# Minibinder mutations against a DUF7793 domain-containing protein

The target is a DUF7793 domain-containing protein from Flavobacteriaceae.

Target sequence: MVSIENNYAFYKLDGRILYIRYHIGIVITLNAAVKIVADRIRLQDGVSYPALCDIRGVREVHKPARDYLALEGSVLLKAVAFIVENPMSEVLSMFYLKTTKPPVPTQSFQNQRDAERFLTDFL

Starting binder, the first baseline: MKARIIELLKLTKGLVAEHFAGDPADVEEMDGLFDKAIAWAESQEDSDYSASDLKIAEIAYNFFA

Here is the predicted structure of the unmutated complex.
């Protein structure tokens, strides 16, 4: 198991799944998004993984950051599972995903167990 | 705040169903998720909501409207 942390997130790689938990209350600016992706890619060391992203702590994502994450954010990812806070956040995230058509399998969940079950199909 | 959030979720559900009308599987999936969200929202106390929750519901509605 390898882990790193920066100002925006905690990353953990257990050899099969990449876990990312965003810090509580962060605002993801463009500069933050660039750092988030750069540190993820460095940790992955050229190997693609399915990722579990706990976004419950995120307060806001600026538009330039959303654009950056949409373009660069799927590099070296086999699939993405987001953990969201409640059923309202879940439906809104799924609506967003179905309208933006992410380049890898992506789905939202309210708990880690369901997210991990989804990701086991992409190991 | 609760009543408005629920109203927006119900309105958005109808718009999403129309938007995805060409894909019955997507419509069924989204309808289920909206029903779950509405039931959850009805079960919460009005004091459990924040201005951010209302803003999120408004953004979703305005995207389709």
């Amino acid at each position: 198991m390898v882990s790193i942390e920066n100002n925006y997130a905690f990353y953990k790689l257990d050899g099969r799944i990449l876990y990312i938990r965003y810090h509580i209350g962060i605002v993801i600016t463009l500069n933050a998004a660039v750092k988030i992706v750069a540190d993820r890619i460095r940790l992955q060391d050229g190997v693609s993984y399915p990722a579990l992203c706990d976004i419950r702590g995120v307060r806001e994502v600026h538009k330039p950051a959303r654009d950056y994450l949409a373009l660069e954010g799927s590099v070296l990812l086999k699939a993405v599972a987001f953990i969201v806070e409640n059923p309202m956040s879940e439906v809104l995230s799924m609506f967003y995903l179905k309208t933006t058509k992410p380049p890898v399998p992506t789905q939202s969940f309210q708990n880690q167990r369901d997210a991990e079950r989804f990701l086991t199909d992409f190991l | 705040m609760k009543a408005r959030i629920i109203e927006l979720l119900k309105l958005t559900k109808g718009l999403v169903a129309e938007h995805f009308a060409g894909d019955p599987a997507d419509v069924e999936e989204m309808d289920g998720l909206f029903d779950k969200a509405i039931a959850w929202a009805e079960s919460q106390e009005d004091s459990d909501y924040s201005a951010s929750d209302l803003k999120i519901a408004e953004i979703a509605y305005n995207f389709f409207a």

All structures and binding outcomes here are computed predictions, not laboratory measurements.

## Design 1

Problem: How does a binder with lysine in place of Ala37 fare against the baseline?

Solution: It is predicted to fare worse, so the baseline stays. In binder helix 2, Ala37 rests against the target's Pro87 and Val91. With lysine, the binder cannot be placed reliably, suggesting that this nonpolar spot resists a long, charged side chain.

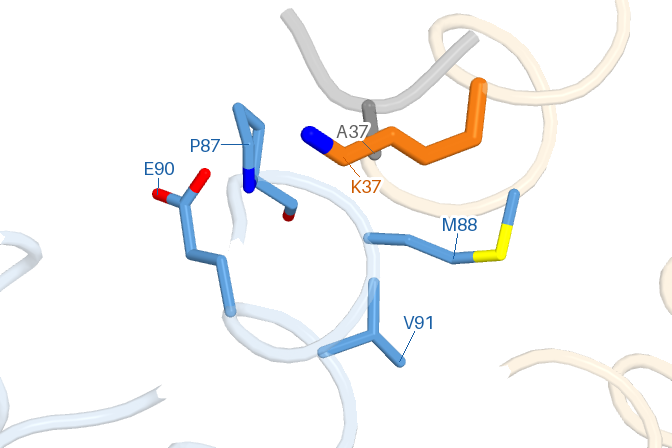
Lysine (orange) in place of Ala37 (gray), with target Pro87, Met88, Glu90 and Val91 (blue). Only one of the repeated predictions is pictured each time, with dashes for its possible hydrogen bonds; the discussion ignores those that don't recur across predictions.

## Design 2

Problem: Does asparagine in place of Ile56 represent an improvement in binding?

Solution: Yes, a predicted improvement, and it becomes the baseline. Ile56, in helix 3, lies against target Leu92. Asparagine only grazes that residue, and binder Ala60 loses its packing there too. These contacts do not explain the gain.

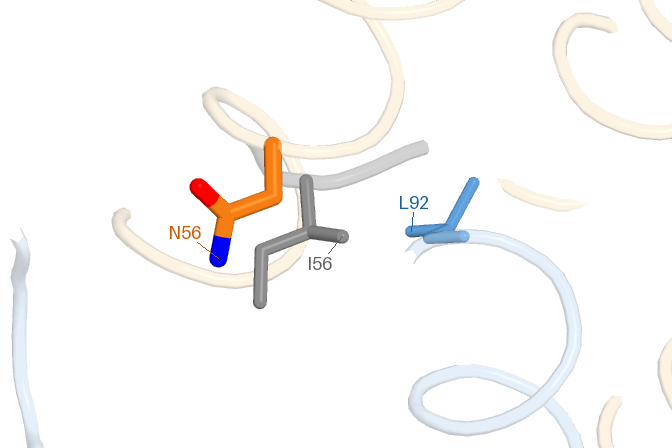
Asparagine in place of Ile56, with target Leu92.

## Design 3

Problem: Would switching to leucine in place of Trp40 improve the binder?

Solution: No, it is a large predicted setback. Trp40, in helix 2, covers target Asn86, Pro87 and Met88. The leucine design has no dependable modelled complex, probably because the smaller side chain cannot span that patch.

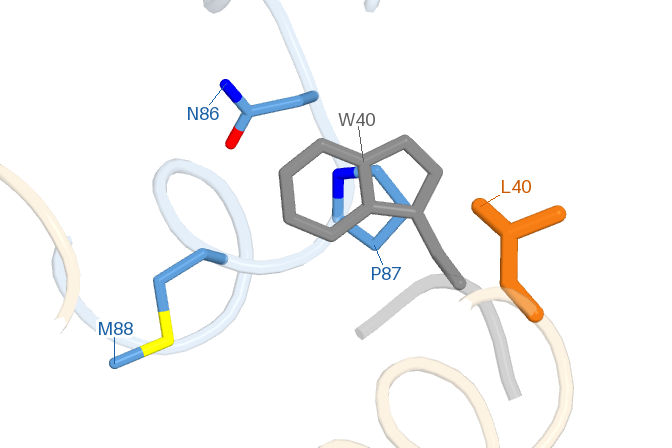
Leucine in place of Trp40, with target Asn86, Pro87 and Met88.

## Design 4

Problem: True or false: with arginine in place of Asn56, the binder no longer binds as well as the baseline.

Solution: False; predicted binding is about equal. Where asparagine brushes target Leu92, arginine lies against it and hydrogen-bonds to target Ser89. The added contact brings no clear benefit, and Asn56 stays.

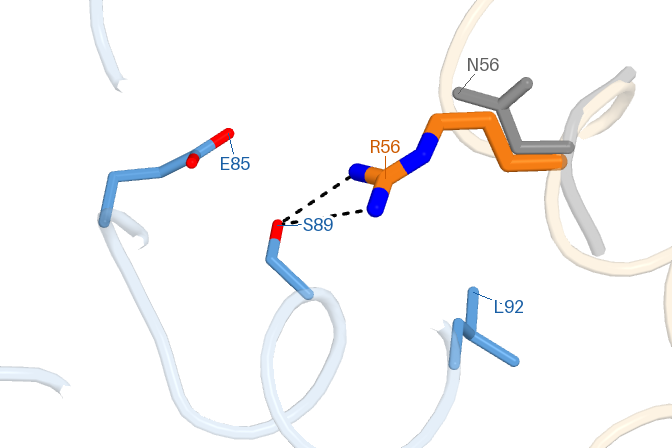
Arginine in place of Asn56, with target Glu85, Ser89 and Leu92.

## Design 5

Problem: Do phenylalanine in place of Met30, methionine in place of Ala37 and isoleucine in place of Trp40 compromise binding?

Solution: Yes, predicted binding suffers. In helix 2, Met30 meets target Met94, Phe95 and Lys98, while Ala37 and Trp40 gather around target Pro87. The mutated binder finds no reliable placement, and no single mutation can be blamed.

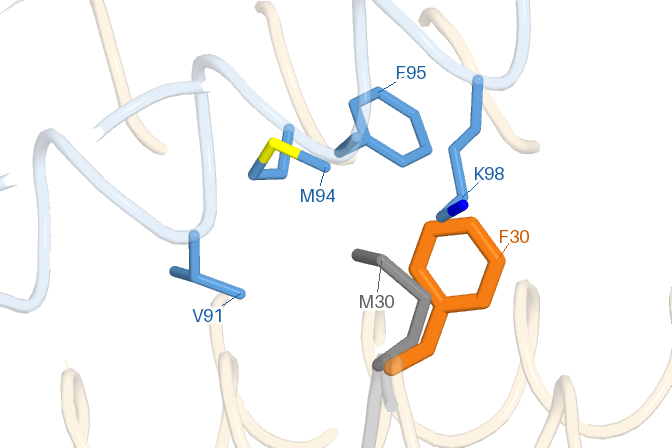
Phenylalanine in place of Met30, overlaid on the earlier pose, with target Val91, Met94, Phe95 and Lys98.

## Design 6

Problem: Is glutamate in place of Leu9 an improvement over the baseline?

Solution: No, it is a predicted step backward. Leu9, in helix 1, touches target Met88; with glutamate, the binder's position becomes uncertain. A charged group is plausibly a poor partner for nonpolar methionine.

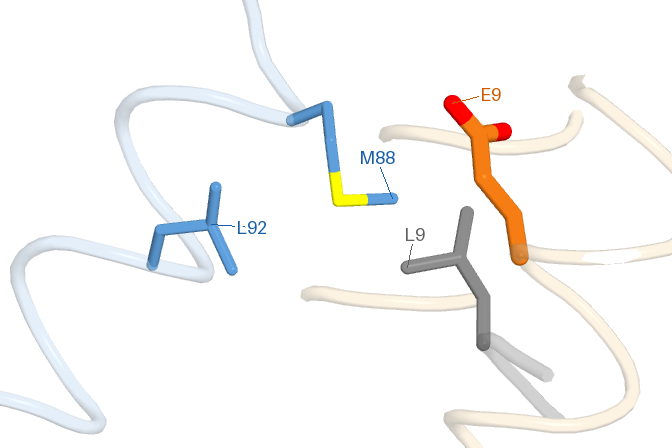
Glutamate in place of Leu9, with target Met88 and Leu92.

## Design 7

Problem: How does the binder fare with methionine in place of Ala37, glutamate in place of Asp53 and tyrosine in place of Phe64?

Solution: It is predicted to fare far worse. Ala37 meets target Pro87 and Val91, while Asp53 and Phe64, in helix 3, meet target Met88 and Phe95 respectively. No trustworthy complex emerges afterward. Every replacement is larger, so crowding is possible, but their effects cannot be separated.

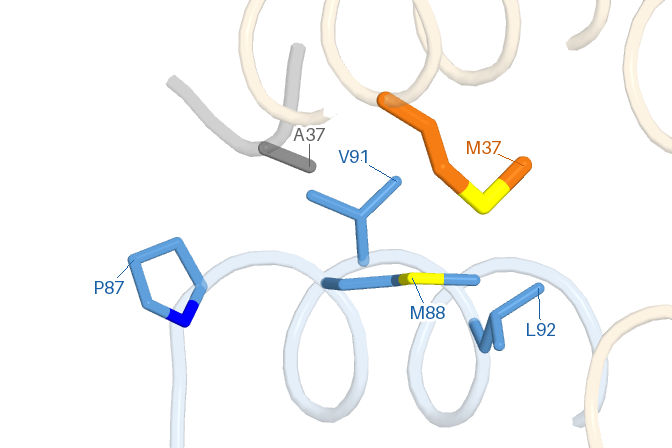
Methionine in place of Ala37, with target Pro87, Met88, Val91 and Leu92.

## Design 8

Problem: Does glutamate in place of Phe63 improve binding?

Solution: Yes, predicted binding improves greatly, and this becomes the baseline. Phe63, in helix 3, leans on target Phe95 and Thr99. Glutamate instead forms salt bridges with the target's Lys63 and Arg66, and this charge pairing likely drives the gain. Helix 1 may also help: binder Leu9 now reaches target Leu92, and binder Thr12 and Leu15 reach target Phe95.

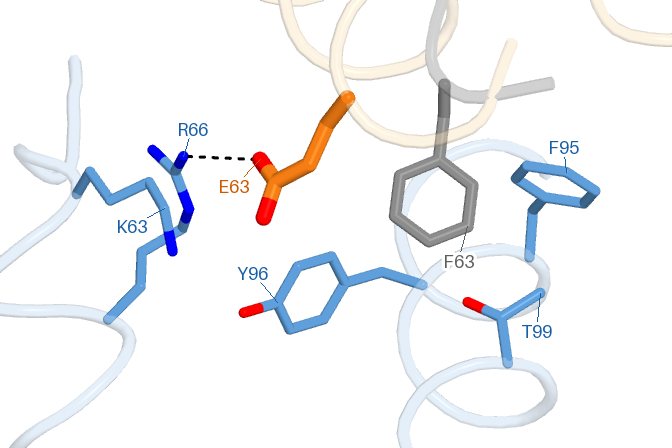
Glutamate in place of Phe63, with target Lys63, Arg66, Phe95, Tyr96 and Thr99.

## Design 9

Problem: Would adopting leucine in place of Glu63 improve the binder?

Solution: No, it is a predicted setback. Leucine gives up the salt bridges to target Lys63 and Arg66 and settles against target Phe95, Tyr96 and Thr99. As with phenylalanine, nonpolar contact here seems worth less than charge pairing.

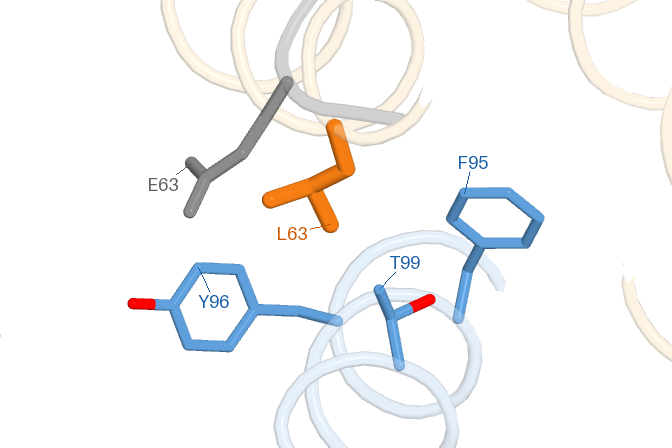
Leucine in place of Glu63, the old binder overlaid on the new pose, with target Phe95, Tyr96 and Thr99.

## Design 10

Problem: True or false: with tyrosine in place of Leu33, binding falls below the baseline's.

Solution: True, it is predicted to bind less well. Leu33, in helix 2, touches target Val91 and Met94, and tyrosine adds target Glu90. However, binder Leu9, Thr12 and Leu15 lose the contacts gained in design 8, so the bulkier ring may shift how the binder sits.

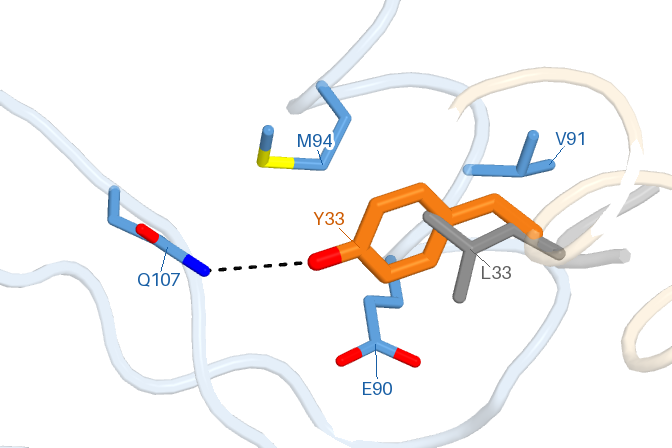
Tyrosine in place of Leu33, with target Glu90, Val91, Met94 and Gln107.

## Design 11

Problem: Does methionine in place of Ala37, on its own, compromise binding?

Solution: Yes, predicted binding suffers severely. Alanine's fit against target Pro87 and Val91 gives way to an uncertain complex. Uncharged methionine is disfavored along with lysine, which points to size as the likely obstacle.

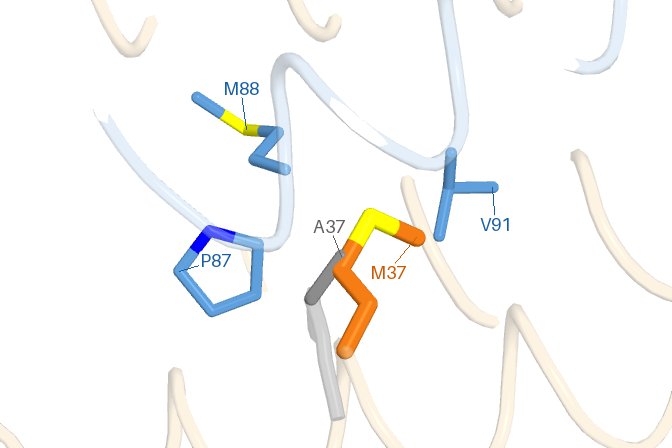
Methionine in place of Ala37, with target Pro87, Met88 and Val91.

## Design 12

Problem: Is a design with arginine in place of Lys36, glutamine in place of Asn56 and leucine in place of Glu63 an improvement?

Solution: No, the prediction is a step backward. In helix 2, Lys36 touches target Pro87 and pairs with target Glu90; arginine merely skims the proline. Asn56 now hydrogen-bonds to the backbone of target Arg59, a bond glutamine trades for contact with target Leu92. Leu63 again forfeits the salt bridges and is unfavorable alone, so the other mutations' effects remain unclear.

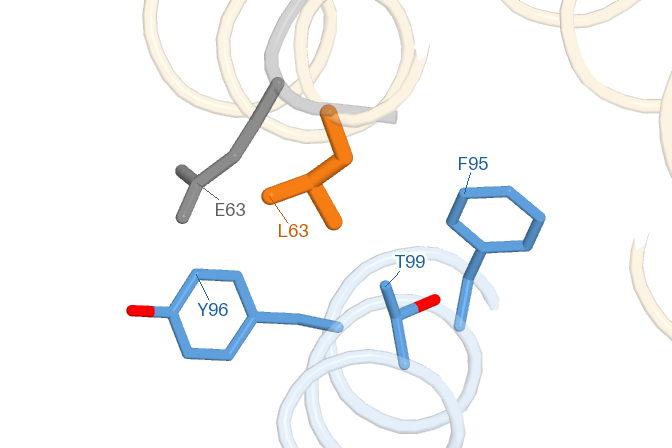
Leucine in place of Glu63, the old binder overlaid on the new pose, with target Phe95, Tyr96 and Thr99.

## Design 13

Problem: How does the binder fare with tyrosine in place of Phe20, leucine in place of Ala60 and aspartate in place of Glu63?

Solution: It fares far worse in the prediction. Phe20, in helix 1, contacts target Phe95, Lys98 and Thr99; tyrosine instead hydrogen-bonds to that lysine's backbone. In helix 3, Leu60 presses on target Leu92 and Phe95, which alanine hardly reaches. The shorter Asp63 keeps target Arg66 but loses target Lys63. Any of these could contribute.

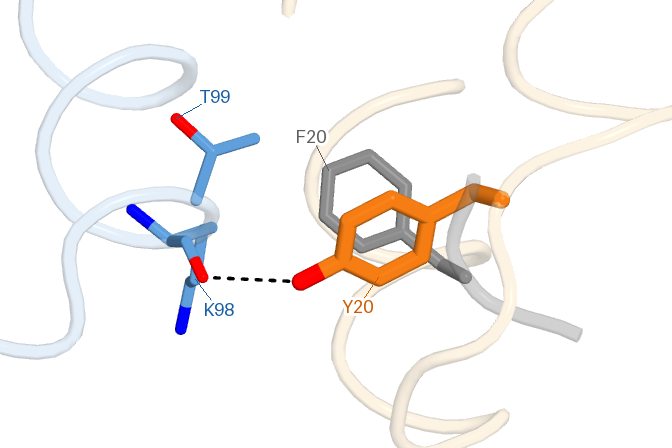
Tyrosine in place of Phe20, the old binder overlaid on the new pose, with target Lys98 and Thr99.

## Design 14

Problem: Does tryptophan in place of Phe20 represent an improvement?

Solution: No, a large predicted regression. Both rings touch target Phe95, Lys98 and Thr99, but other contacts rearrange. Binder Val16 and Ala60 close on target Phe95 while binder Leu15 and His19 leave it, and binder Leu9 leaves target Leu92. The larger ring may displace helix 1.

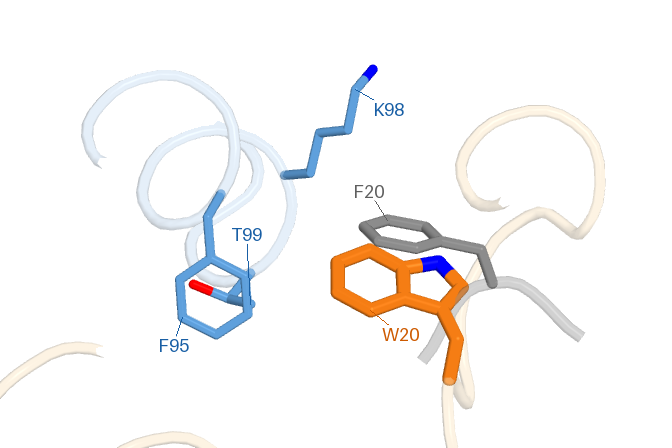
Tryptophan in place of Phe20, with target Phe95, Lys98 and Thr99.

## Design 15

Problem: Would isoleucine in place of Leu15, threonine in place of Ala37 and serine in place of Asn56 make a better binder?

Solution: No, together they are a major predicted setback. Ile15 loses leucine's contact with target Phe95, and Ser56 loses the hydrogen bond to target Arg59. Thr37 keeps alanine's contacts, adding target Met88 and a hydrogen bond to the backbone of target Pro87. Its bulk may still be costly, though this design does not isolate it.

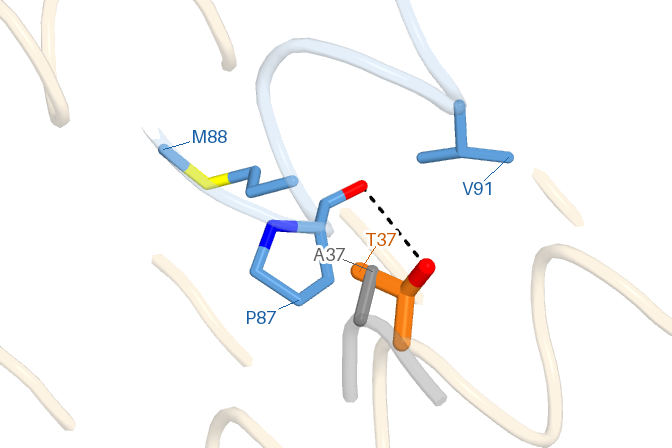
Threonine in place of Ala37, with target Pro87, Met88 and Val91.

## Design 16

Problem: True or false: with phenylalanine in place of Val16, phenylalanine in place of Tyr49 and aspartate in place of Ile59, the binder no longer binds as well.

Solution: False; it is predicted to bind better, and all three mutations join the baseline. In helix 1, Val16 only grazes target Phe95, whereas Phe16 nestles against it and target Lys98. Binder loop position 49 has no steady target contact either way. In helix 3, Ile59 brushes target Arg66, while Asp59 sits near target Glu60, a potentially repulsive pairing. Phe16 is a plausible contributor, but the credit belongs to the set.

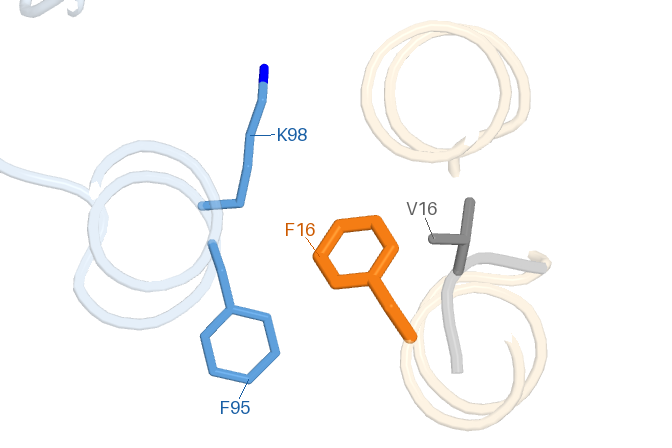
Phenylalanine in place of Val16, with target Phe95 and Lys98.

## Design 17

Problem: Do asparagine in place of Asp26, histidine in place of Leu33 and serine in place of Phe34 compromise binding?

Solution: Yes, computed binding is weaker. All three lie in helix 2. Asn26 turns a salt bridge with target Lys98 into a hydrogen bond, His33 loses contact with target Glu90, and Ser34 scarcely reaches target Val91, which phenylalanine covers. Binder Lys36 also loses its salt bridge. Reduced charge pairing and looser packing may both matter.

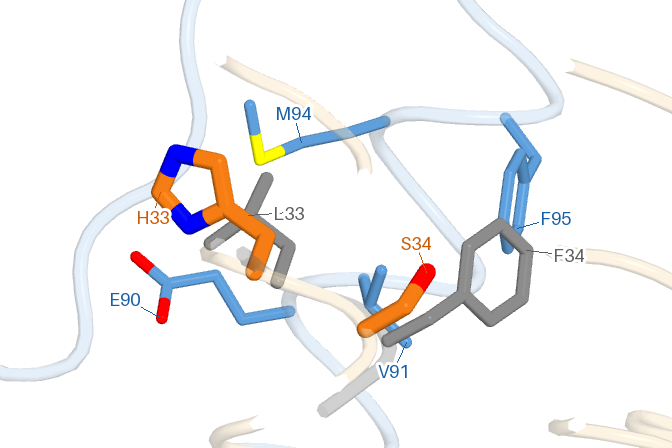
Histidine in place of Leu33 and serine in place of Phe34, with target Glu90, Val91, Met94 and Phe95.

## Design 18

Problem: Is tryptophan in place of Phe16 an improvement over the baseline?

Solution: No, modelled binding takes a step backward. Tryptophan keeps phenylalanine's contacts with target Phe95 and Lys98 and adds target Thr99, so the contacts alone do not explain the decline.

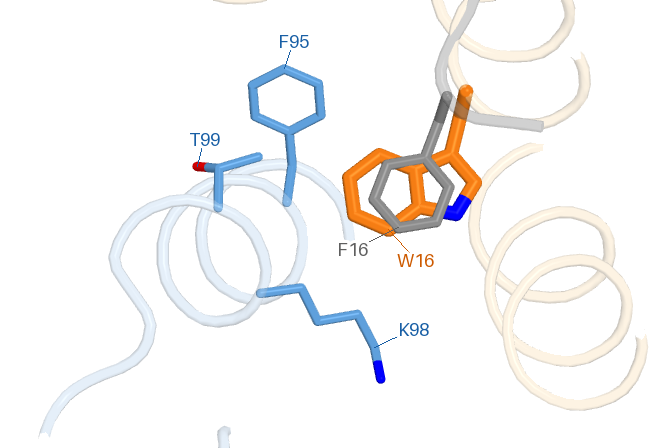
Tryptophan in place of Phe16, with target Phe95, Lys98 and Thr99.

## Design 19

Problem: How does glutamate in place of Ala60 compare with the baseline?

Solution: It is predicted to fare far worse. Ala60 tucks against target Phe95, and its backbone hydrogen-bonds to target Tyr96. Glutamate loses that bond and lies against target Leu92 and Phe95, where burying a charge is probably costly.

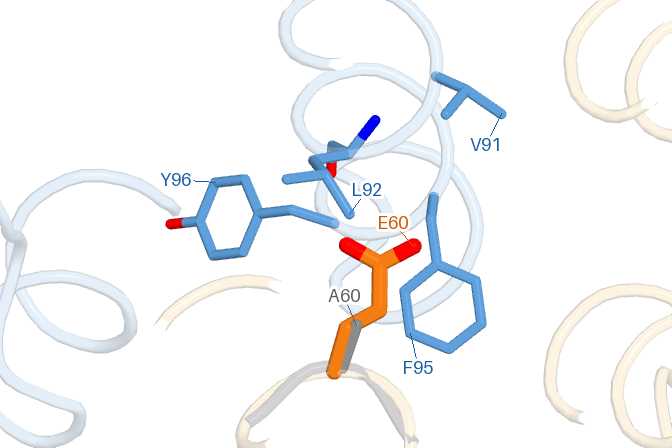
Glutamate in place of Ala60, with target Val91, Leu92, Phe95 and Tyr96.

## What the predictions favor

The best binder is design 16, predicted to bind far better than the start. It carries Phe16, Phe49, Asn56, Asp59 and Glu63.

Final sequence: MKARIIELLKLTKGLFAEHFAGDPADVEEMDGLFDKAIAWAESQEDSDFSASDLKNAEDAYNEFA

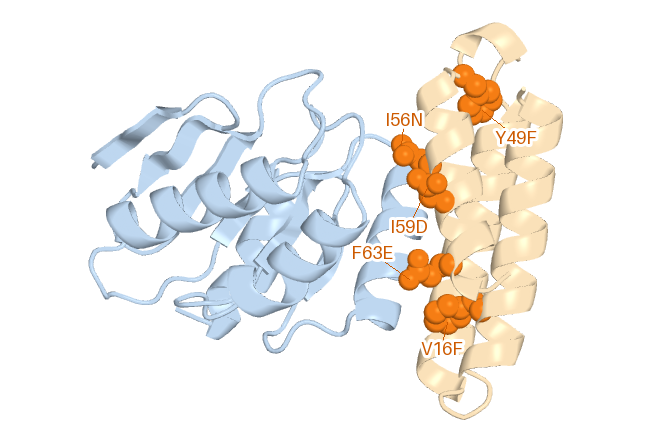
The final complex, with the target pale blue, the binder pale orange and side chains that differ from the start as orange spheres.

The predictions favor closely fitted nonpolar side chains along the target's helical stretch from Pro87 to Thr99. Binder Trp40 supplies a broad ring over target Pro87 and Met88, with a small Ala37 beside it. Binder Met30, Leu33 and Phe34 cover target Val91 and Met94, while binder Phe16, Phe20, Ala60 and Phe64 surround target Phe95 and Thr99.

Around that core, they favor complementary polar groups. The clearest case is glutamate at binder position 63, facing the target's Lys63 and Arg66. At binder position 56, asparagine is preferred to isoleucine, and arginine does about as well. The final model also pairs binder Asp26 and Glu29 with target Lys98, binder Lys36 with target Glu90, and binder Lys55 with target Glu60, though none of these is tested alone.

On the binder, the predictions disfavor long side chains at 37, leucine at 40, glutamate at 9 or 60, and nonpolar residues at 63. They also disfavor tryptophan at 16 or 20 and tyrosine at 33, even where the larger ring touches more of the target.